# Substitutions in a minibinder against the tail terminator

The target is the tail terminator protein, or possibly one domain of it.

Target sequence: MIRVSPFVKAMERACRERTRYAVYLGEVTVPRPDLPYILVKLPAVNMGNGEALDGQLRELSYLQPLTVVAATADRLLTVLDDTRAALEGYELQVGRQYVEPLKLSYSSGMFRDDQVELPEKGHPFYAVDMWQIRAVSRIN

Starting binder sequence: SSDEELAREYAEQNDEFLNQMFQMFEQYLEANPGEDLKQLLERFLNQFLPESKMKEMRKMYREYGGDMNREQLKEFIREFIERMKRQ

The predicted pose of the binder on its target:
Amino acid sequence: MIRVSPFVKAMERACRERTRYAVYLGEVTVPRPDLPYILVKLPAVNMGNGEALDGQLRELSYLQPLTVVAATADRLLTVLDDTRAALEGYELQVGRQYVEPLKLSYSSGMFRDDQVELPEKGHPFYAVDMWQIRAVSRIN
Amino acid sequence: SSDEELAREYAEQNDEFLNQMFQMFEQYLEANPGEDLKQLLERFLNQFLPESKMKEMRKMYREYGGDMNREQLKEFIREFIERMKRQ
């Protein structure tokens, strides 16, 4: 079985290294994070173990959520463009496993977060990008 | 403001995503029989929602009395999605 957590952490590293934005993993741990930021969410779906055991290969396939948050709608669009440009086609580095180039699977539209009030009396905007993660390794 | 105009312009994409989210939730329930339903709901929605919206969901869950069966949970998430569409 291929473990998921190294891939989630690799995604966090990719965001930190390839974008100029603040990055959080799992949750935002400060009460007033600087905007904009990227939040690497923990996935909830069960992971497939395709040709494992009998084929001597193990396969991991899951959708990695990436939440992007900004102070304005226009700013959010810029951060999304930058993030997608940085990640599309990038090969995550996770041990000795073959990892397929990242591909954006689908994304939300733009949402306003009415529960958070900014100092200038606005509300932040966010979107969710779902990135396809696929990896294969040999059973040693 | 221009922010509100842009958000409104994306309203159809938001609705499509939220409908997909409901479809995914139904599949998620079927894939995880016998699991604690509150826990499934939490893990599923946390993928898509910021913490502030998760707090809103938890408050709404408590207002519904909690302790839902599968059909009640589907109805709950549909109502929560409708609330998000109105924002």

All structures and outcomes here are computed predictions, and none has been tested experimentally.

## 1. Glu30Asp

Glu30Asp, in the binder's first helix, leaves the calculation indifferent. Neither side chain makes a lasting contact with the target, so shortening it while keeping the negative charge probably changes little at the interface. The starting design remains the parent, the best design so far on which each new variant is built.

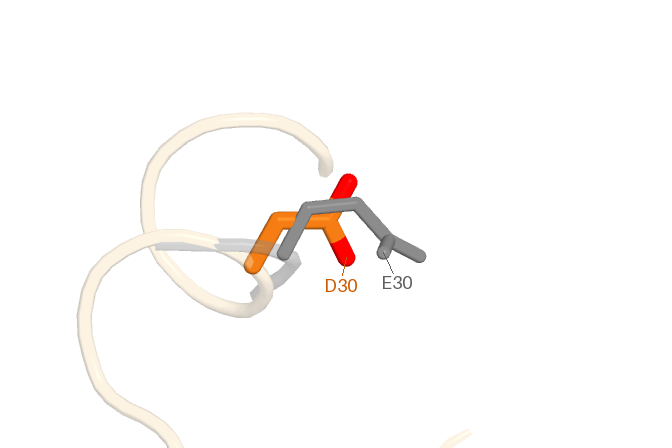
Glu30Asp, with no target residue near enough to draw; close-ups show the old side chain in gray, the new one in orange and target residues in blue. These views use one predicted model apiece and draw its polar contacts as dashes; the text goes by what most predictions agree on, which may be fewer bonds.

## 2. Ala31Gly

The calculation favors Ala31Gly, at the end of the first helix. Alanine only grazes target Asn46, while glycine lightly touches both Asn46 and Met47. Next door, binder Asn32 gains a hydrogen bond to the backbone of target Met47. Glycine's small size and backbone freedom may let the following loop settle against the target. This variant becomes the parent.

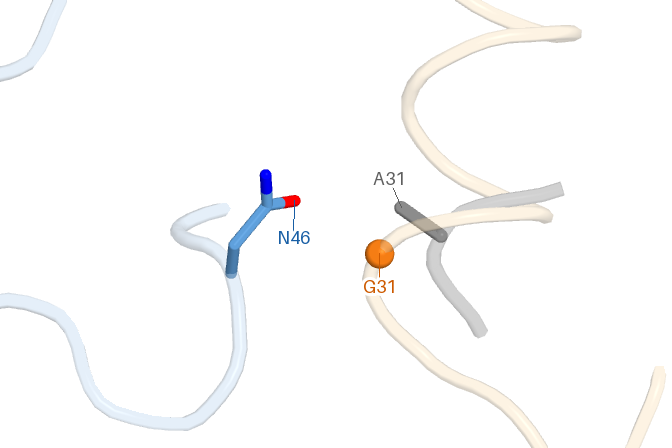
Ala31Gly beside target Asn46.

## 3. Asp3Glu

Asp3Glu, near the start of the first helix, is disfavored. Aspartate rests against target Thr72, Ala73 and Phe125 and hydrogen-bonds to the Ala73 backbone, whereas glutamate holds no consistent contact. Since the charge is the same, the site probably depends on aspartate's short reach to place the carboxylate.

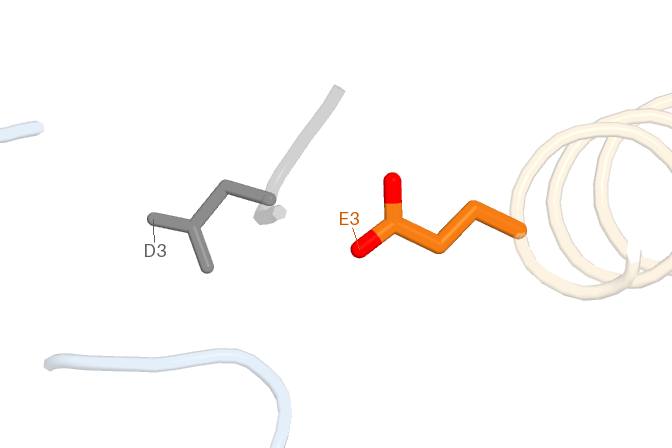
Asp3Glu, with the old binder overlaid on the new pose and no target residue near enough to draw.

## 4. Gln47Ile

Gln47Ile, in the second helix, is strongly disfavored by the calculation. Glutamine lies against target Pro43, Ala44 and Pro65 and hydrogen-bonds to the Ala44 backbone. Isoleucine keeps the packing and reaches target Met47, but cannot form that bond. The link from binder Asn32 to Met47 also disappears. A branched, nonpolar side chain seems a poor fit, in both shape and chemistry, for this stretch of target loop.

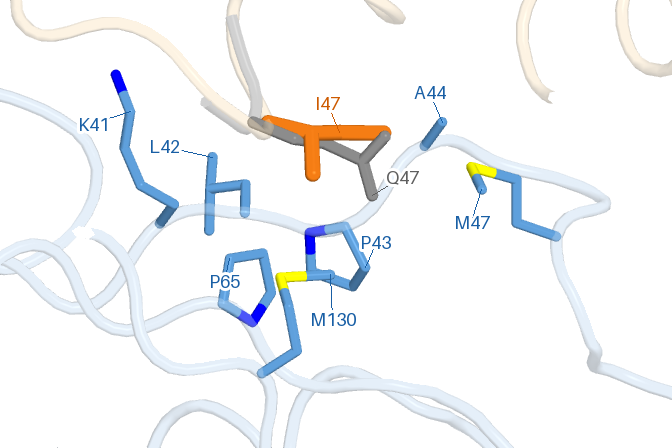
Gln47Ile among target Pro43, Ala44, Met47 and Pro65.

## 5. Tyr10Arg

The calculation strongly disfavors Tyr10Arg in the first helix. The tyrosine covers target Gly109 and Met110, while arginine retains only Met110. Farther up the helix, binder Asp3 loses its hydrogen bond to target Ala73, and binder Glu4 its salt bridge to target Arg112. A broad ring probably seats the helix on this uncharged patch better than a flexible, charged chain does.

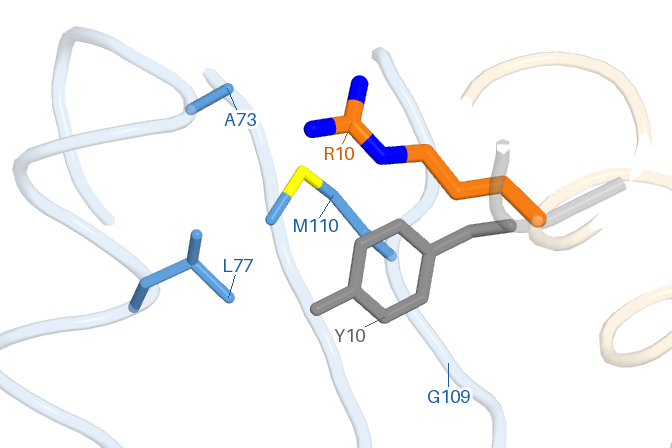
Tyr10Arg with target Ala73, Leu77, Gly109 and Met110.

## 6. Ser52Asp

Ser52Asp, in the third helix, is also heavily disfavored. Serine hydrogen-bonds to target Asp113 and sits against Gln115. The new aspartate gives up both interactions and brings its negative charge close to that of Asp113. Replacing a hydrogen-bond donor with a repelling group is the likely cause of the penalty.

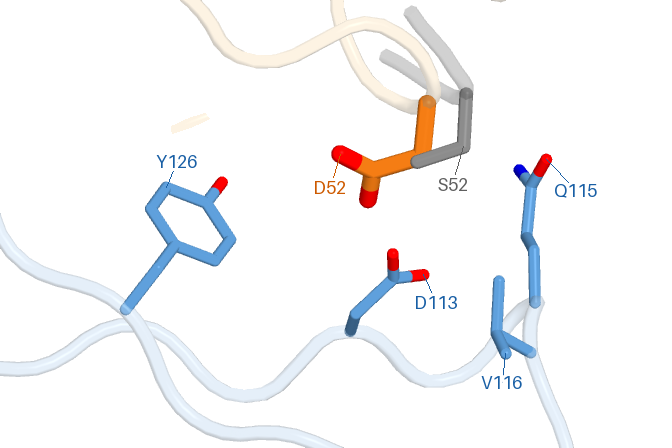
Ser52Asp near target Asp113, Gln115, Val116 and Tyr126.

## 7. Phe44Leu

With Phe44Leu, in the second helix, the variant is disfavored. Phenylalanine only brushes target Ala44, and leucine has no persistent target contact. Elsewhere, binder Met24 leaves target Tyr106, and binder Asn32 loses its bond to target Met47. So small a direct contact hardly explains the result, and the ring may matter more for holding the binder's helices together.

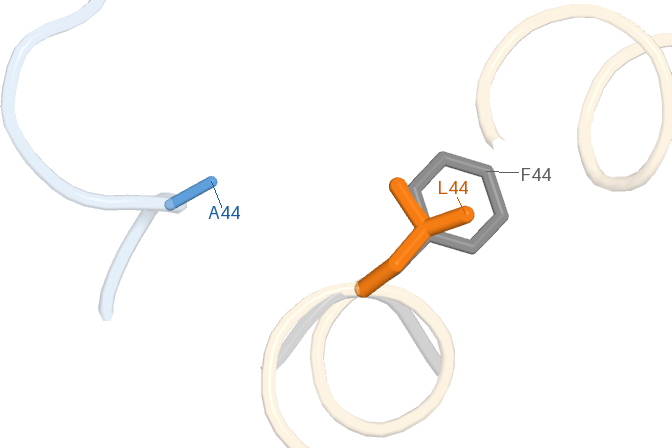
Phe44Leu beside target Ala44.

## 8. Gln47His

Gln47His, in the second helix, is strongly disfavored. Histidine preserves glutamine's contacts with target Pro43, Ala44 and Pro65, including the hydrogen bond to the Ala44 backbone, so that bond alone is not enough. Like isoleucine, it reaches target Met47, and binder Asn32 again loses its bond to that residue. A rigid ring may crowd a space that accommodates slender glutamine.

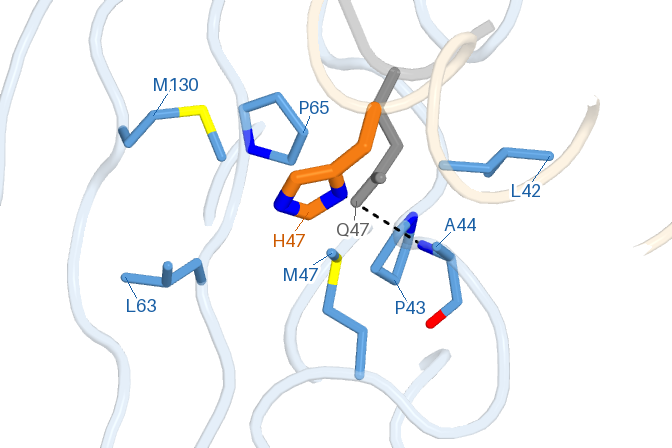
Gln47His among target Pro43, Ala44, Met47 and Pro65.

## 9. Asp3Arg

The calculation disfavors Asp3Arg at the start of the first helix. Arginine keeps none of aspartate's contacts with target Thr72, Ala73 and Phe125. The salt bridge from binder Glu4 to target Arg112 goes too, as does the contact of binder Leu6 with Ala73. A long, positive side chain appears unable to hold this end of the helix in place.

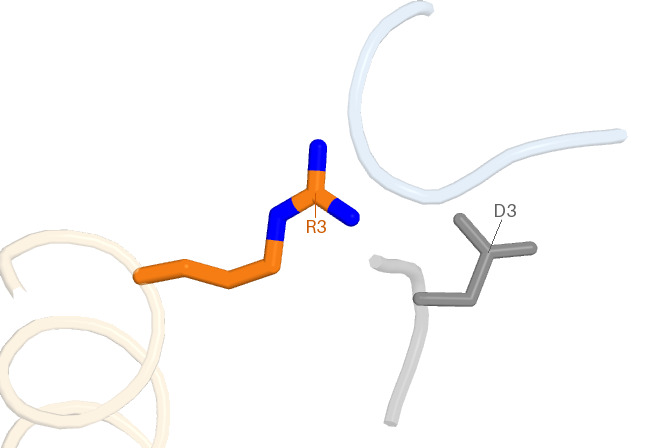
Asp3Arg, with the old binder overlaid on the new pose and no target residue near enough to draw.

## 10. Glu56Leu

Glu56Leu, in the third helix, is disfavored by a wide margin. Glutamate lies along target Gln115 and hydrogen-bonds to it, while leucine makes only a glancing contact. Binder Phe17 also loses touch with target Val128, and binder Asn32 with target Met47. The Gln115 amide probably needs a polar partner, which leucine cannot supply.

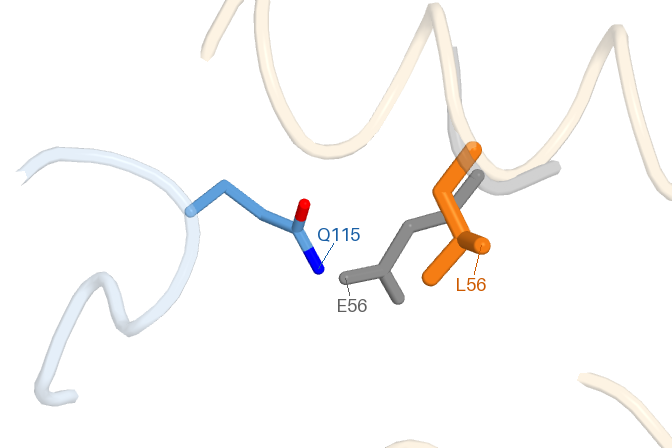
Glu56Leu beside target Gln115.

## 11. Phe17His

Phe17His, midway along the first helix, is strongly disfavored by the calculation. Phenylalanine contacts target Tyr106, Ser107, Ser108, Phe111 and Val128. Histidine stays with Tyr106 and Ser107 and adds a hydrogen bond to the Ser107 backbone, but loses the rest. Binder Gln13 also comes away from target Ser108. The new bond apparently cannot compensate for putting a smaller, polar ring in a largely hydrophobic site.

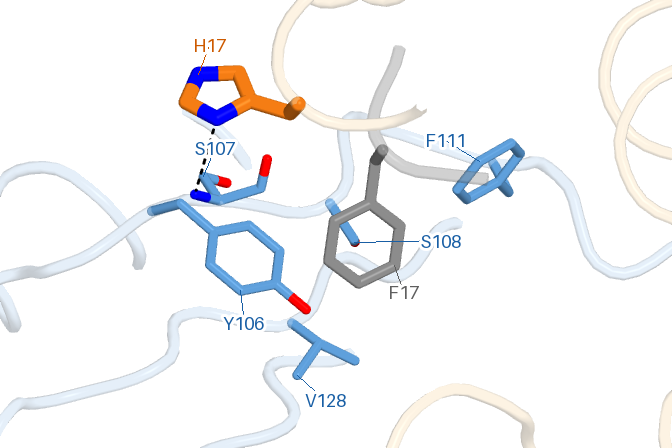
Phe17His among target Tyr106, Ser107, Ser108, Phe111 and Val128.

## 12. Leu6Lys

Leu6Lys, early in the first helix, is disfavored. Leucine rests on target Ala73, and lysine keeps that contact while adding a salt bridge to target Asp74. Far away, binder Asn46 loses its side-chain hydrogen bond to target Lys41. The local contacts do not explain the outcome, although an exposed salt bridge often gains little because both charges are already well hydrated.

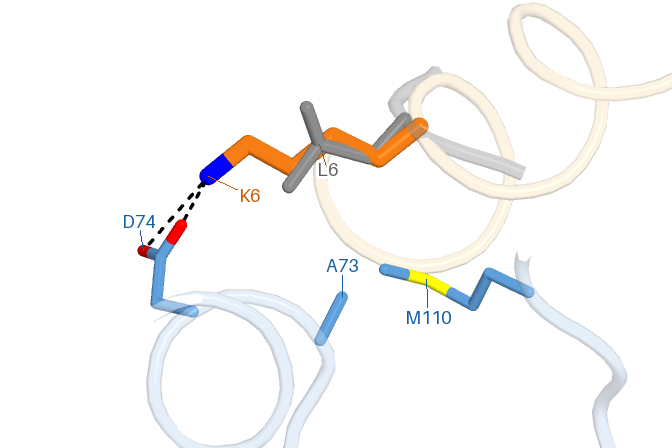
Leu6Lys with target Ala73, Asp74 and Met110.

## 13. Arg43Leu

The calculation heavily disfavors Arg43Leu in the second helix. Both side chains merely skim target Ala44, so direct contact offers no explanation. The losses lie elsewhere: binder Phe17 with target Ser107, binder Met24 with target Tyr106, and binder Asn32 with target Met47. The substitution may disturb how the binder presents its first helix.

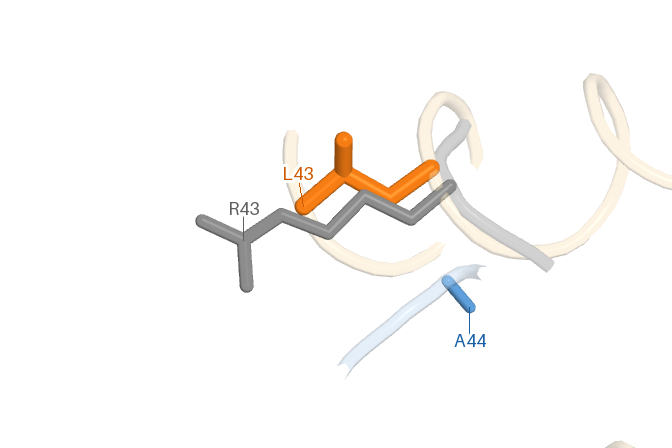
Arg43Leu beside target Ala44.

## 14. Gln47Ser

Gln47Ser, in the second helix, is disfavored, though less severely than isoleucine or histidine at this position. Serine hydrogen-bonds to the backbone of target Leu42 and Ala44 but lacks glutamine's packing against Pro43, Ala44 and Pro65. Contacts along the first helix also shift. Together, these variants suggest that the site needs polarity and enough length to fill it, without branching or a rigid ring.

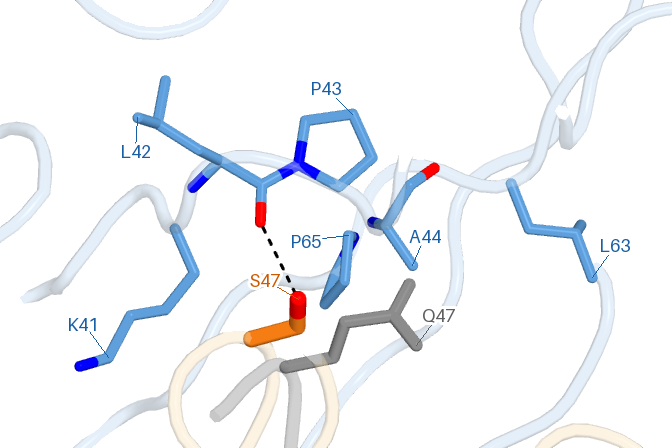
Gln47Ser with target Leu42, Pro43, Ala44 and Pro65.

## 15. Ala7Leu

Ala7Leu, early in the first helix, is favored by the calculation. Alanine reaches only target Phe125, whereas leucine also lies against Met110 and Arg112. Neighboring binder Leu6 gains contacts with target Asp74 and Leu77, although binder Phe17 loses target Val128. The larger nonpolar side chain probably fills space that alanine leaves open. This variant, which also carries Ala31Gly, becomes the parent.

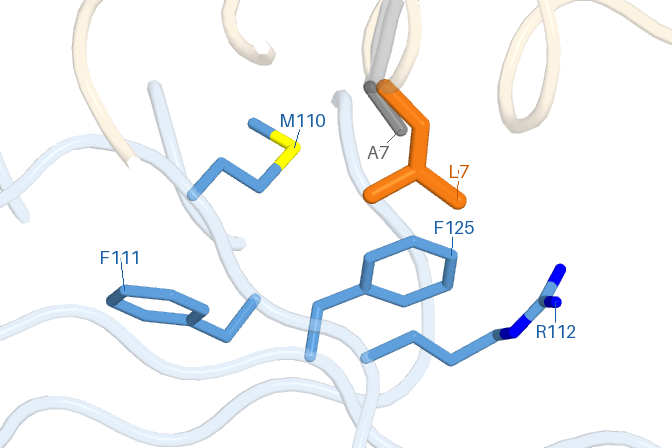
Ala7Leu among target Met110, Phe111, Arg112 and Phe125.

## 16. Asp3Ile

On the new parent, Asp3Ile at the start of the first helix is disfavored. Aspartate contacts target Ala73 and Phe125 and hydrogen-bonds to the Ala73 backbone, while isoleucine only grazes these residues. Binder Leu6 also loses target Ala73, Asp74 and Leu77. Despite its nonpolar neighbors, this position seems to need a well-placed hydrogen-bond acceptor.

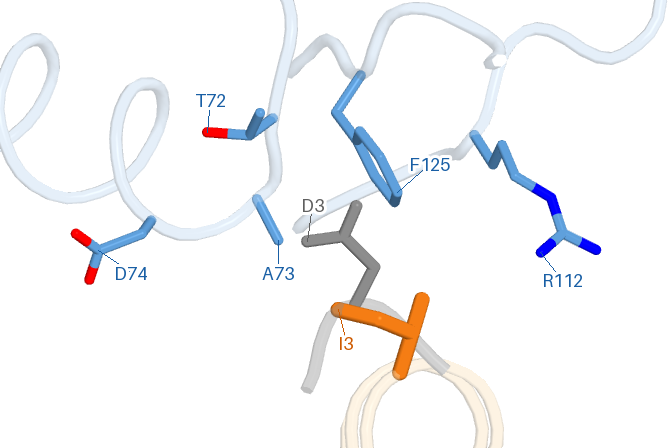
Asp3Ile near target Thr72, Ala73, Asp74, Arg112 and Phe125.

## 17. Asp3Leu

Asp3Leu, at the same position, is strongly disfavored. Leucine keeps the contact with target Phe125 but loses Ala73 and the hydrogen bond. Binder Leu6 moves from target Ala73 and Asp74 toward Met110, and binder Asn32 loses its bond to target Asn46. Every replacement tried for Asp3 gives up the Ala73 bond, which points to it as an anchor. Why leucine fares worse than isoleucine is unclear.

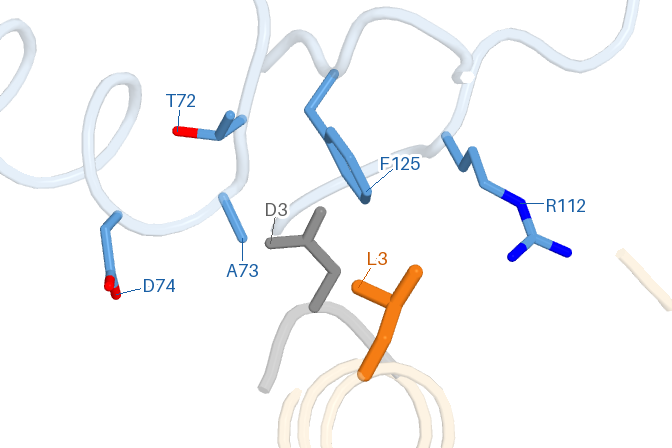
Asp3Leu near target Thr72, Ala73, Asp74, Arg112 and Phe125.

## 18. Asn46Glu

The calculation disfavors Asn46Glu in the binder's second helix. Asparagine hydrogen-bonds to target Lys41 through both its backbone and its side chain. Glutamate keeps only the backbone bond and forms no salt bridge, despite the opposite charges. The shorter amide probably has the better geometry for this partner.

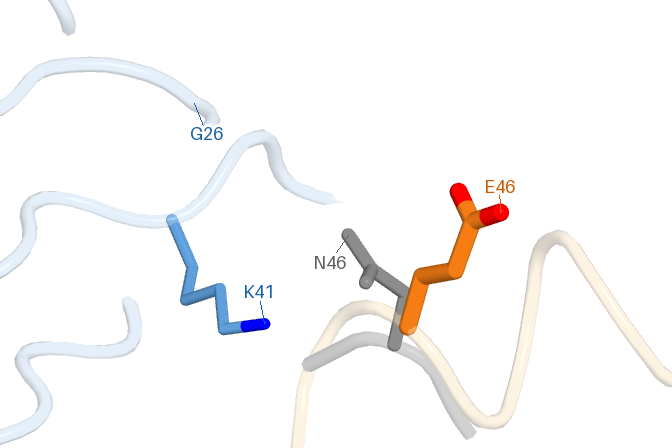
Asn46Glu with target Gly26 and Lys41.

## 19. Met24Glu

Met24Glu, in the later part of the first helix, is favored. Methionine lies against target Tyr106, and glutamate keeps that contact while adding a hydrogen bond. Binder Gln20 now also touches Tyr106, and binder Phe17 regains target Val128. Binder Leu6 trades target Asp74 for Met110. Glutamate likely suits a tyrosine because its carbon chain can rest on the ring while its carboxylate accepts a bond from the hydroxyl. The substitution is kept.

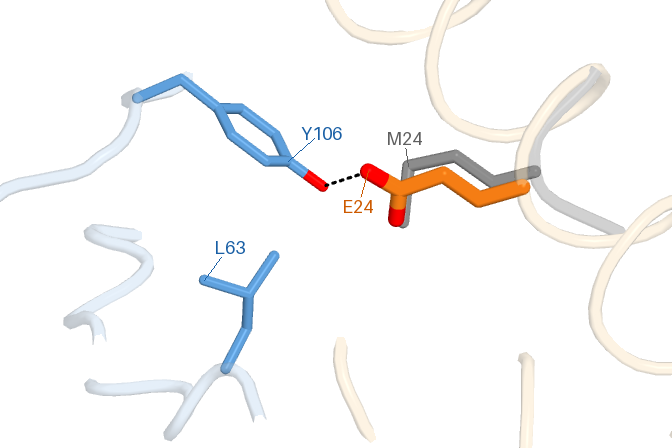
Met24Glu with target Leu63 and Tyr106.

## The resulting design

The best design combines Ala31Gly, Ala7Leu and Met24Glu. The calculation strongly favors it over the starting binder, and its interface is predicted with confidence.

Final binder sequence: SSDEELLREYAEQNDEFLNQMFQEFEQYLEGNPGEDLKQLLERFLNQFLPESKMKEMRKMYREYGGDMNREQLKEFIREFIERMKRQ

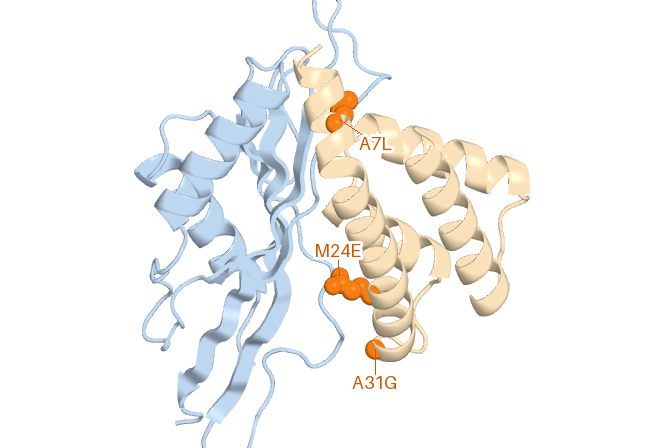
The whole final complex, with the target in pale blue, the binder in pale orange and the side chains that differ from the start as orange spheres.

## What the target wants from a binder

The predictions favor a first helix with a nonpolar face and precisely placed polar groups. Binder Leu7, Tyr10 and Phe17 cover the target surface formed by Tyr106, Met110, Phe111, Phe125 and Val128. Position 7 does better with leucine than alanine, positions 10 and 17 with large aromatic rings, and position 6 with leucine than lysine. On either side, binder Asp3 bonds to the backbone of target Ala73, and binder Glu24 to target Tyr106. Glycine at position 31 appears to help binder Asn32 reach target Met47.

In the other helices, the calculation prefers specific polar pairings: binder Asn46 with target Lys41, binder Gln47 with the target Ala44 backbone, binder Ser52 with target Asp113, and binder Glu56 with target Gln115. Binder Arg43 and Phe44 are preferred over leucine even though they scarcely meet the target.

The predictions argue against a negative charge beside target Asp113, nonpolar replacements for the hydrogen-bonding residues at binder positions 3, 47 and 56, and charged or smaller polar replacements for the aromatic rings. A new hydrogen bond or salt bridge does not by itself improve predicted binding. The favored substitution at position 24 adds one while keeping the packing already there.